# Side-chain replacements in a minibinder against a NifX family protein

The target was a putative Fe-Mo cluster-binding NifX family protein from Anaeroplasma.

Target sequence: MRIAVPYDRGRIDPHFGHCASMVVFDTDDEKILGKMTIPCQGSGHEYMTSLLKKLKVEVVICGNMGKPAIQRLREANIRIYMGLSGSPENSIIAFLEGSLESFNTAKLDLSLMEDDCNCGH

Starting binder sequence: SKQKKKIKRMLRFLELLYDLNEDDEDVKEFYKFFKKEANKDSDVEKLRKRFEAFVEKFEENGEVDMELYEED

Modelled complex:
Amino acid sequence: MRIAVPYDRGRIDPHFGHCASMVVFDTDDEKILGKMTIPCQGSGHEYMTSLLKKLKVEVVICGNMGKPAIQRLREANIRIYMGLSGSPENSIIAFLEGSLESFNTAKLDLSLMEDDCNCGH
Amino acid sequence: SKQKKKIKRMLRFLELLYDLNEDDEDVKEFYKFFKKEANKDSDVEKLRKRFEAFVEKFEENGEVDMELYEED
Repeated sequence: MRIAVPYDRGRIDPHFGHCASMVVFDTDDEKILGKMTIPCQGSGHEYMTSLLKKLKVEVVICGNMGKPAIQRLREANIRIYMGLSGSPENSIIAFLEGSLESFNTAKLDLSLMEDDCNCGH
Repeated sequence: SKQKKKIKRMLRFLELLYDLNEDDEDVKEFYKFFKKEANKDSDVEKLRKRFEAFVEKFEENGEVDMELYEED
């Protein structure tokens, strides 16, 4: 499974649309098999979602993400876990254990977000 | 087997590098070579050394940073 995390100097970057790097983890059902840290050559939700689609990413684990990015990733069948910080590896392990489901955005009603989070992260 | 898992990890990593660098002829050629050799009863340590040598040039150029995790 390929899991992408916005990345800055060992930590989850809270800004999905403006992170300097993206780390892509390759996992099986239980553990991390490897990772590739990729410098971002652009910014914004269109660039970032296009990168993740190109890399055939299945899951994104991030801090904050704006409505346009969520919409684009859902259309690409990319699952989104939002509201995480700190070590990317710890969040990956928690995801594999099934401990991140409270951060899962699959049931988030985007019409309710329009007033609360209008960030272009 | 442990050896098959190692080859599978390296192949999956090359697939990611290939997806990132679709226009790079060297990546394309090495991916095809490694995939062919991975389907044979090839010497795992020889393949690992060739994999590491190939990946090192991307790391040296700062294009990516890569890490394979060990399995016991």

All structures and binding outcomes here were predicted by computer, not measured.

## The first helix and the strand

Round 1 made the replacement R12D in the binder's first helix, and the variant was predicted to bind far more weakly than the starting design. R12 had rested against target D26, forming a salt bridge with it and a hydrogen bond to the backbone of target T27. D12 gained a backbone hydrogen bond to target R2 but put a negative charge beside D26, so attraction probably became repulsion. Binder D19 also lost its salt bridge to target R2. R12 was kept.

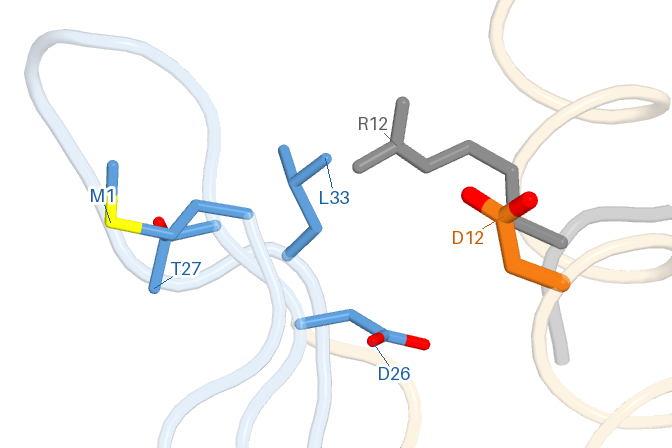
R12D near target M1, D26, T27 and L33, with the old side chain gray, the new one orange and target residues blue. In every panel, a dashed line is a polar contact in that particular model; the description keeps to bonds found in a majority of the models.

Round 2 tried L68M in the binder's strand and ranked about the same. Both side chains only grazed target L33 and G34, which suggested that the position contributed little. Binder F13 lost contact with target M36 at no evident cost. The starting design remained the best so far.

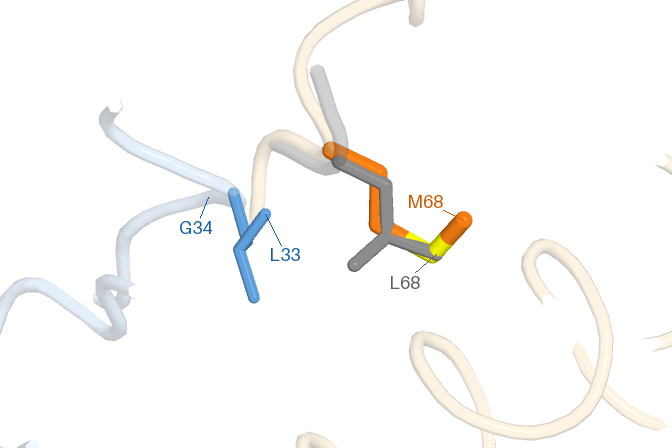
L68M beside target L33 and G34.

Round 3 combined D19E, L20Y and E71N, for a predicted loss. E19 preserved the salt bridges to target R2 and K56, and N71 still touched target K31. L20 had lain against target I38 and L55, with a backbone hydrogen bond to target K54. Y20 kept I38 but traded the other two for packing and a hydrogen bond at target P39. Binder R12 also lost its bond to target T27. The cost could not be assigned to one replacement, and none was kept.

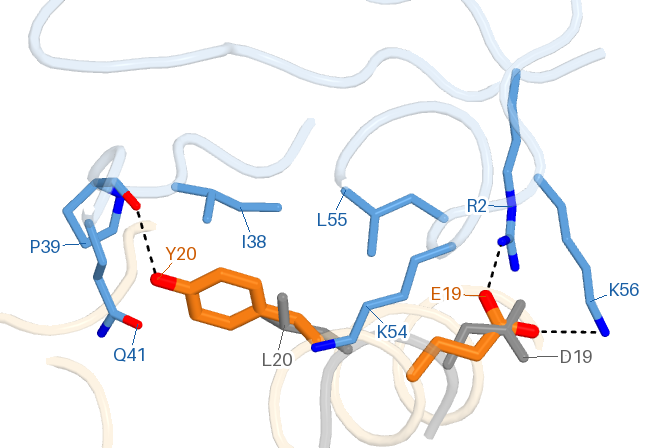
L20Y and D19E among target R2, I38, P39, K54, L55 and K56.

In round 4, V64M, in the loop leading into the binder's strand, was computed to be favorable. Valine and methionine both packed against target M36, while binder M66 lost its packing there and binder R12 eased away from target D26. With no new partner gained, one plausible reading was that the longer, flexible side chain fitted M36 better. This variant became the best design so far.

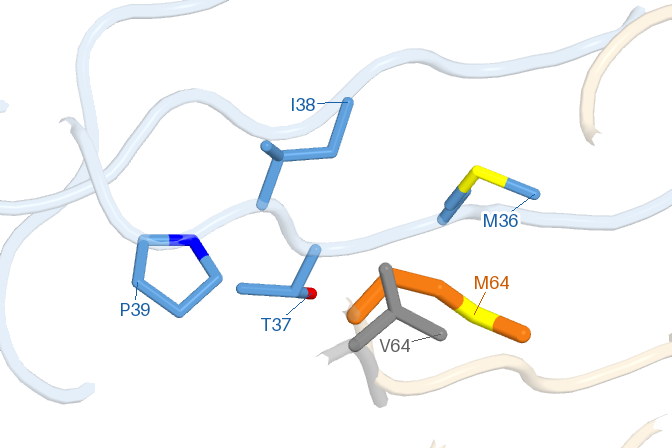
V64M with target M36, T37, I38 and P39.

Round 5 introduced M66I, which ranked far worse than the best design so far. M66 had only brushed target K35, whereas I66 packed against target M36. A branched side chain might have been awkward beside binder M64, but the contacts did not explain so large a loss. M66 stayed.

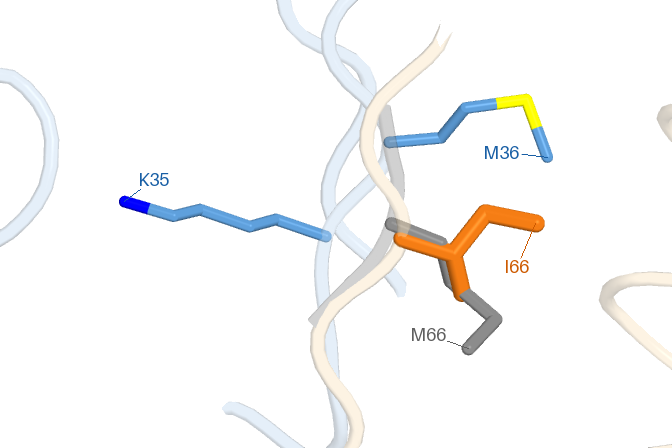
M66I next to target K35 and M36.

## The helix end facing target I38, L55 and K56

Round 6 brought together D19E, L20E and E63I, and was expected to reduce affinity sharply. Beforehand, D19 had formed salt bridges with target R2 and K56, L20 had covered target I38 and L55, and E63 had skimmed target I38 and P39. The variant could not be placed reliably on the target, so its contacts were unknown. A charge facing hydrophobic residues was one possible cause, though this round did not isolate it. The set was dropped.

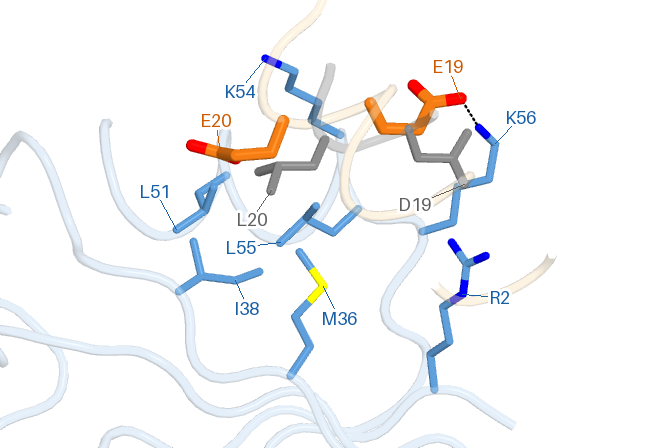
D19E and L20E with target R2, I38, K54, L55 and K56.

Round 7, with D19Y, L20Q and D65H, gave a large predicted loss. Y19 lay along target K54, L55 and K56 but, being neutral, could not replace the aspartate's two salt bridges. Q20 held on to target I38 while losing L55 and the backbone hydrogen bond to K54. H65 kept the main-chain pairing with target T37. The helix replacements therefore looked the likelier causes, and all three were discarded.

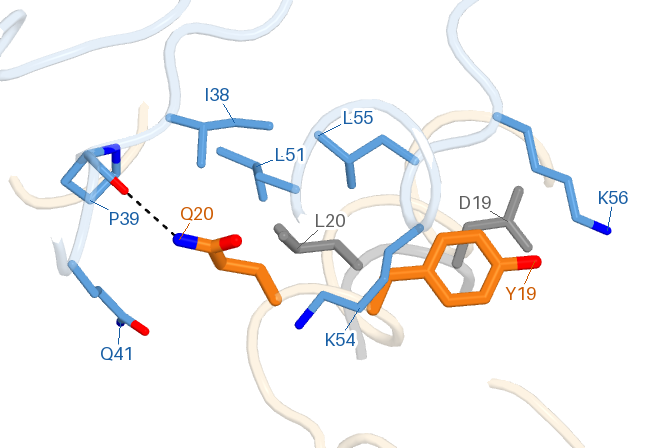
D19Y and L20Q near target I38, K54, L55 and K56.

Round 8 tested L20Y alone, and the binder was predicted to bind more weakly. Tyrosine retained leucine's contacts with target I38, L55 and K54 and also reached target L51. However, binder L16 lost target L55 and binder L17 lost target M36, although binder M66 regained M36. The bulky ring may have won its extra contact by unseating its helix neighbors. L20 was retained.

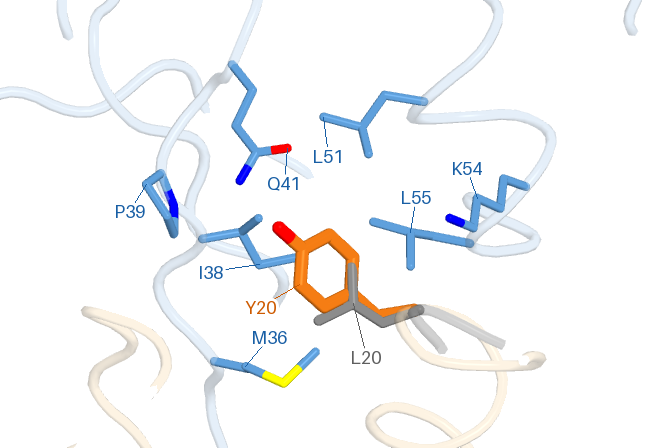
L20Y among target M36, I38, L51, K54 and L55.

Round 9 made the single replacement L20E, computed to be strongly unfavorable. No trustworthy bound arrangement emerged. Leucine had faced the nonpolar side chains of target I38 and L55, where a carboxylate would probably have to shed water with little in return. This replacement was thus enough to produce the kind of loss seen in round 6, and it was not kept.

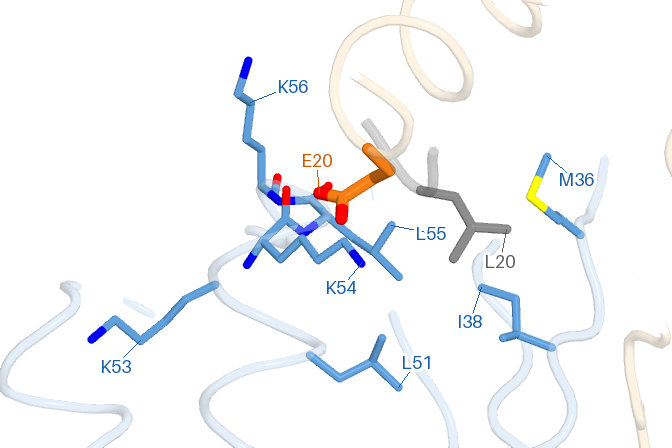
L20E, with the variant laid onto the earlier design's pose, near target I38, L51, K54 and L55.

## The loop beside target M36 and accompanying positions

Round 10 combined I7Q, D19E and M64V, and ranked far worse. Binder position 7 had no lasting target contact in either form. E19 kept the salt bridge to target K56 but not the one to target R2, which paired with binder E15 instead. Binder L20 lost its backbone hydrogen bond to target K54. V64 still touched target M36, but it undid the replacement favored in round 4. Both that reversal and the shifted charge pairs may have contributed. The best design so far was unchanged.

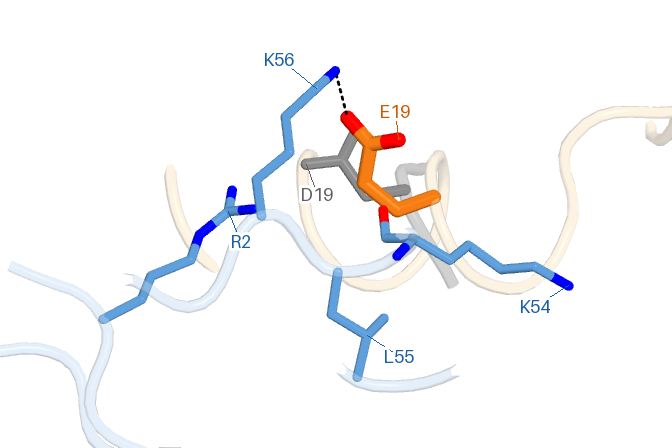
D19E with target R2, K54, L55 and K56.

In round 11, E63P, M64R and D65A together were predicted to weaken binding greatly. The original residues had run alongside target M36 to P39, with M64 against M36 and D65 paired to the T37 backbone. The variant's position on the target was too uncertain to read contacts from. Arginine may have suited the nonpolar M36 poorly, or proline may have distorted the approach to the strand. None was carried forward.

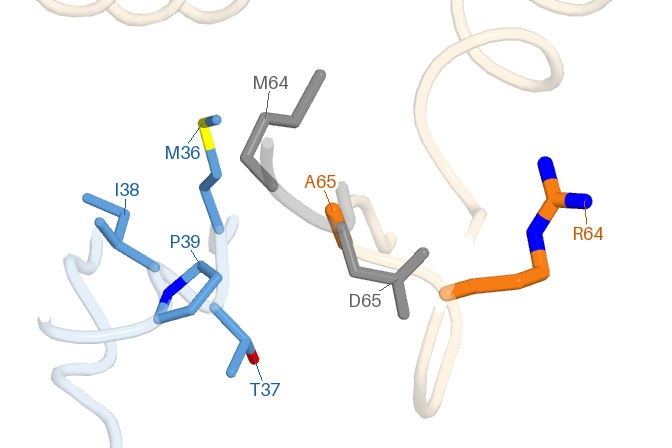
D65A and M64R beside target M36, T37, I38 and P39.

Round 12 tried M64F, a predicted loss. Phenylalanine packed against target M36 as methionine had, so the contacts did not distinguish them. Since methionine outranked both the smaller valine and this rigid ring, the site seemed to reward reach and flexibility as well as hydrophobicity. M64 stayed.

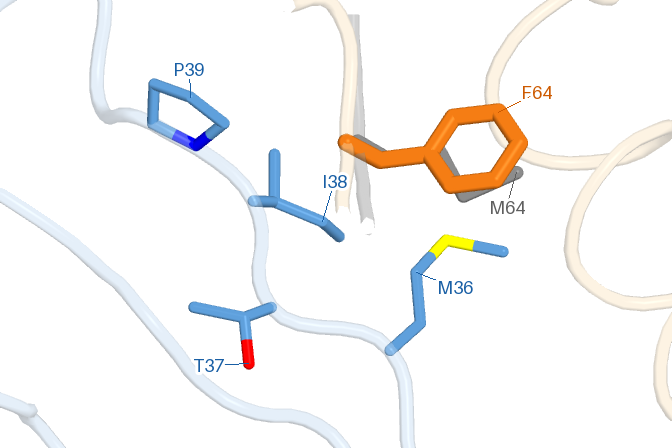
M64F near target M36, T37, I38 and P39.

## The strand pairing and the rim of the interface

Round 13 introduced S42K, D65K and E71D, and the variant was predicted to bind more tightly. Binder position 42 made no steady target contact before or after, and K65 kept the backbone hydrogen bond with target T37. E71 had no stable partner by this stage, whereas D71 formed a salt bridge with target K31. Binder R12 also settled back against target D26. The new charge pair was a plausible contributor, but no variant isolated it. All three replacements entered the best design so far.

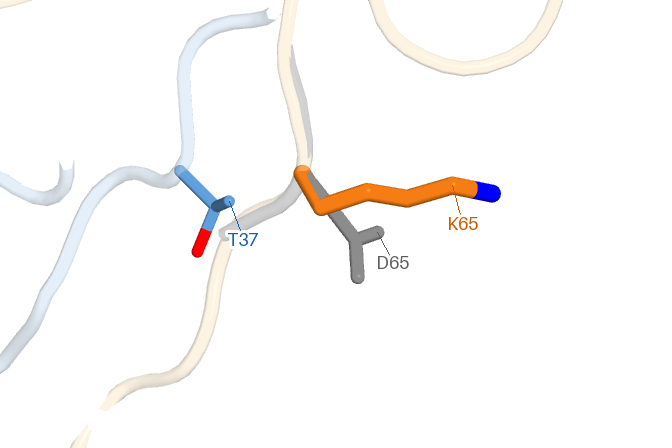
D65K opposite target T37.

Round 14 made Y69N and left predicted affinity essentially unchanged. Y69 had stretched across target I32, L33, G34 and K35 and formed a hydrogen bond with target E89. N69 packed only against L33, but it preserved the main-chain pairing there and added a hydrogen bond to the I32 backbone. That bond may have offset the missing ring, or the main-chain pairing may have mattered most. Y69 was kept.

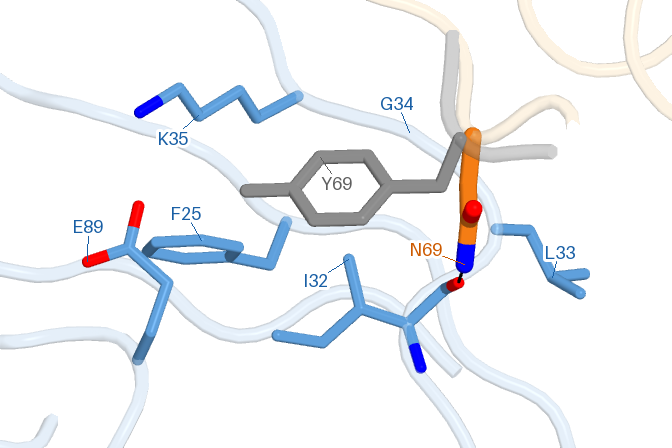
Y69N with target I32, L33, G34, K35 and E89.

Round 15 tested N21L at the end of the binder's first helix, and it was expected to enhance affinity. Neither residue touched the target consistently, so the contacts offered no explanation. Leucine generally favors helices more than asparagine does, and it might have steadied the turn carrying binder D19 and L20. The replacement was carried forward.

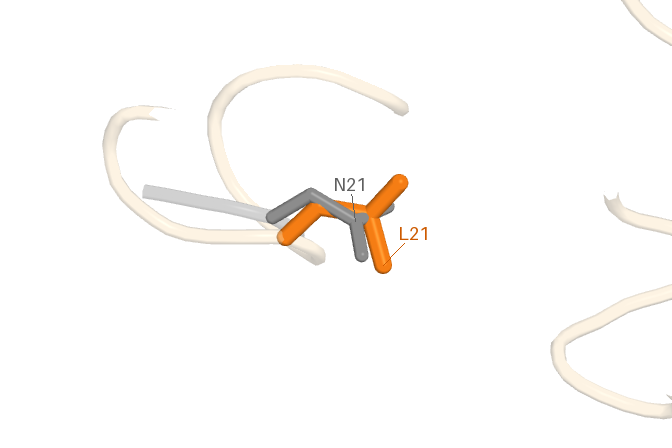
N21L, with no target residue close enough to be drawn.

Round 16 combined E22P, E63L and M66I, and was computed to be unfavorable. E22 had both touched target K54 and formed a salt bridge with it, while P22 kept only the packing. L63, like the glutamate before it, hardly reached target I38 and P39. I66 grazed target K35 and M36, where M66 had grazed only K35. The missing salt bridge could have mattered, as could M66I, which had ranked poorly alone in round 5. The set was not adopted.

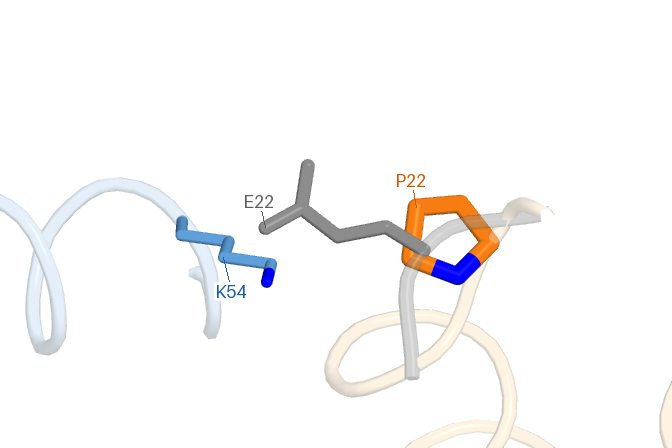
E22P beside target K54.

## The whole interface

The best design overall came from round 15. It carried N21L, S42K, V64M, D65K and E71D, ranked far better than the start, and had a confidently predicted interface.

Final binder sequence: SKQKKKIKRMLRFLELLYDLLEDDEDVKEFYKFFKKEANKDKDVEKLRKRFEAFVEKFEENGEMKMELYEDD

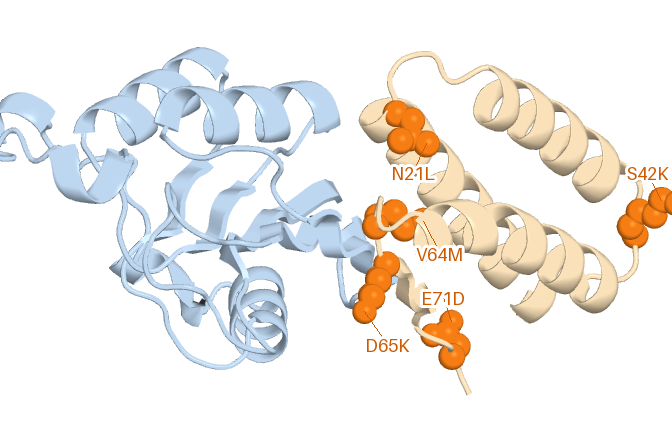
The final complex, with the target pale blue, the binder pale orange and the side chains that differ from the start as orange spheres.

The predictions favored a binder helix that laid nonpolar side chains, F13, L16, L17 and L20, over target V24, M36, I38 and L55. Of these, only position 20 was varied, and leucine outranked both a larger ring and a negative charge. Complementary charges bordered this patch: binder R12 met target D26, binder D19 met target R2 and K56, and binder E22 met target K54. The evidence was firmest for R12, because D19 and E22 were only replaced in combinations.

Alongside the helix, the favored designs paired the backbone of binder positions 65, 67 and 69 with target T37, K35 and L33, and binder E67 added a salt bridge to K35. Methionine was the preferred residue tried at binder positions 64 and 66, while positions 68 and 69 each tolerated a replacement. Leucine at 21 was favored without any steady target contact, and K42, K65 and D71 were favored as a group.

The predictions argued against an acidic residue at binder position 12 or 20, an aromatic ring at 20 or 64, and isoleucine at 66. They also cautioned against choosing a side chain simply because it touched more of the target, since L20Y and M66I each gained a contact and still ranked worse.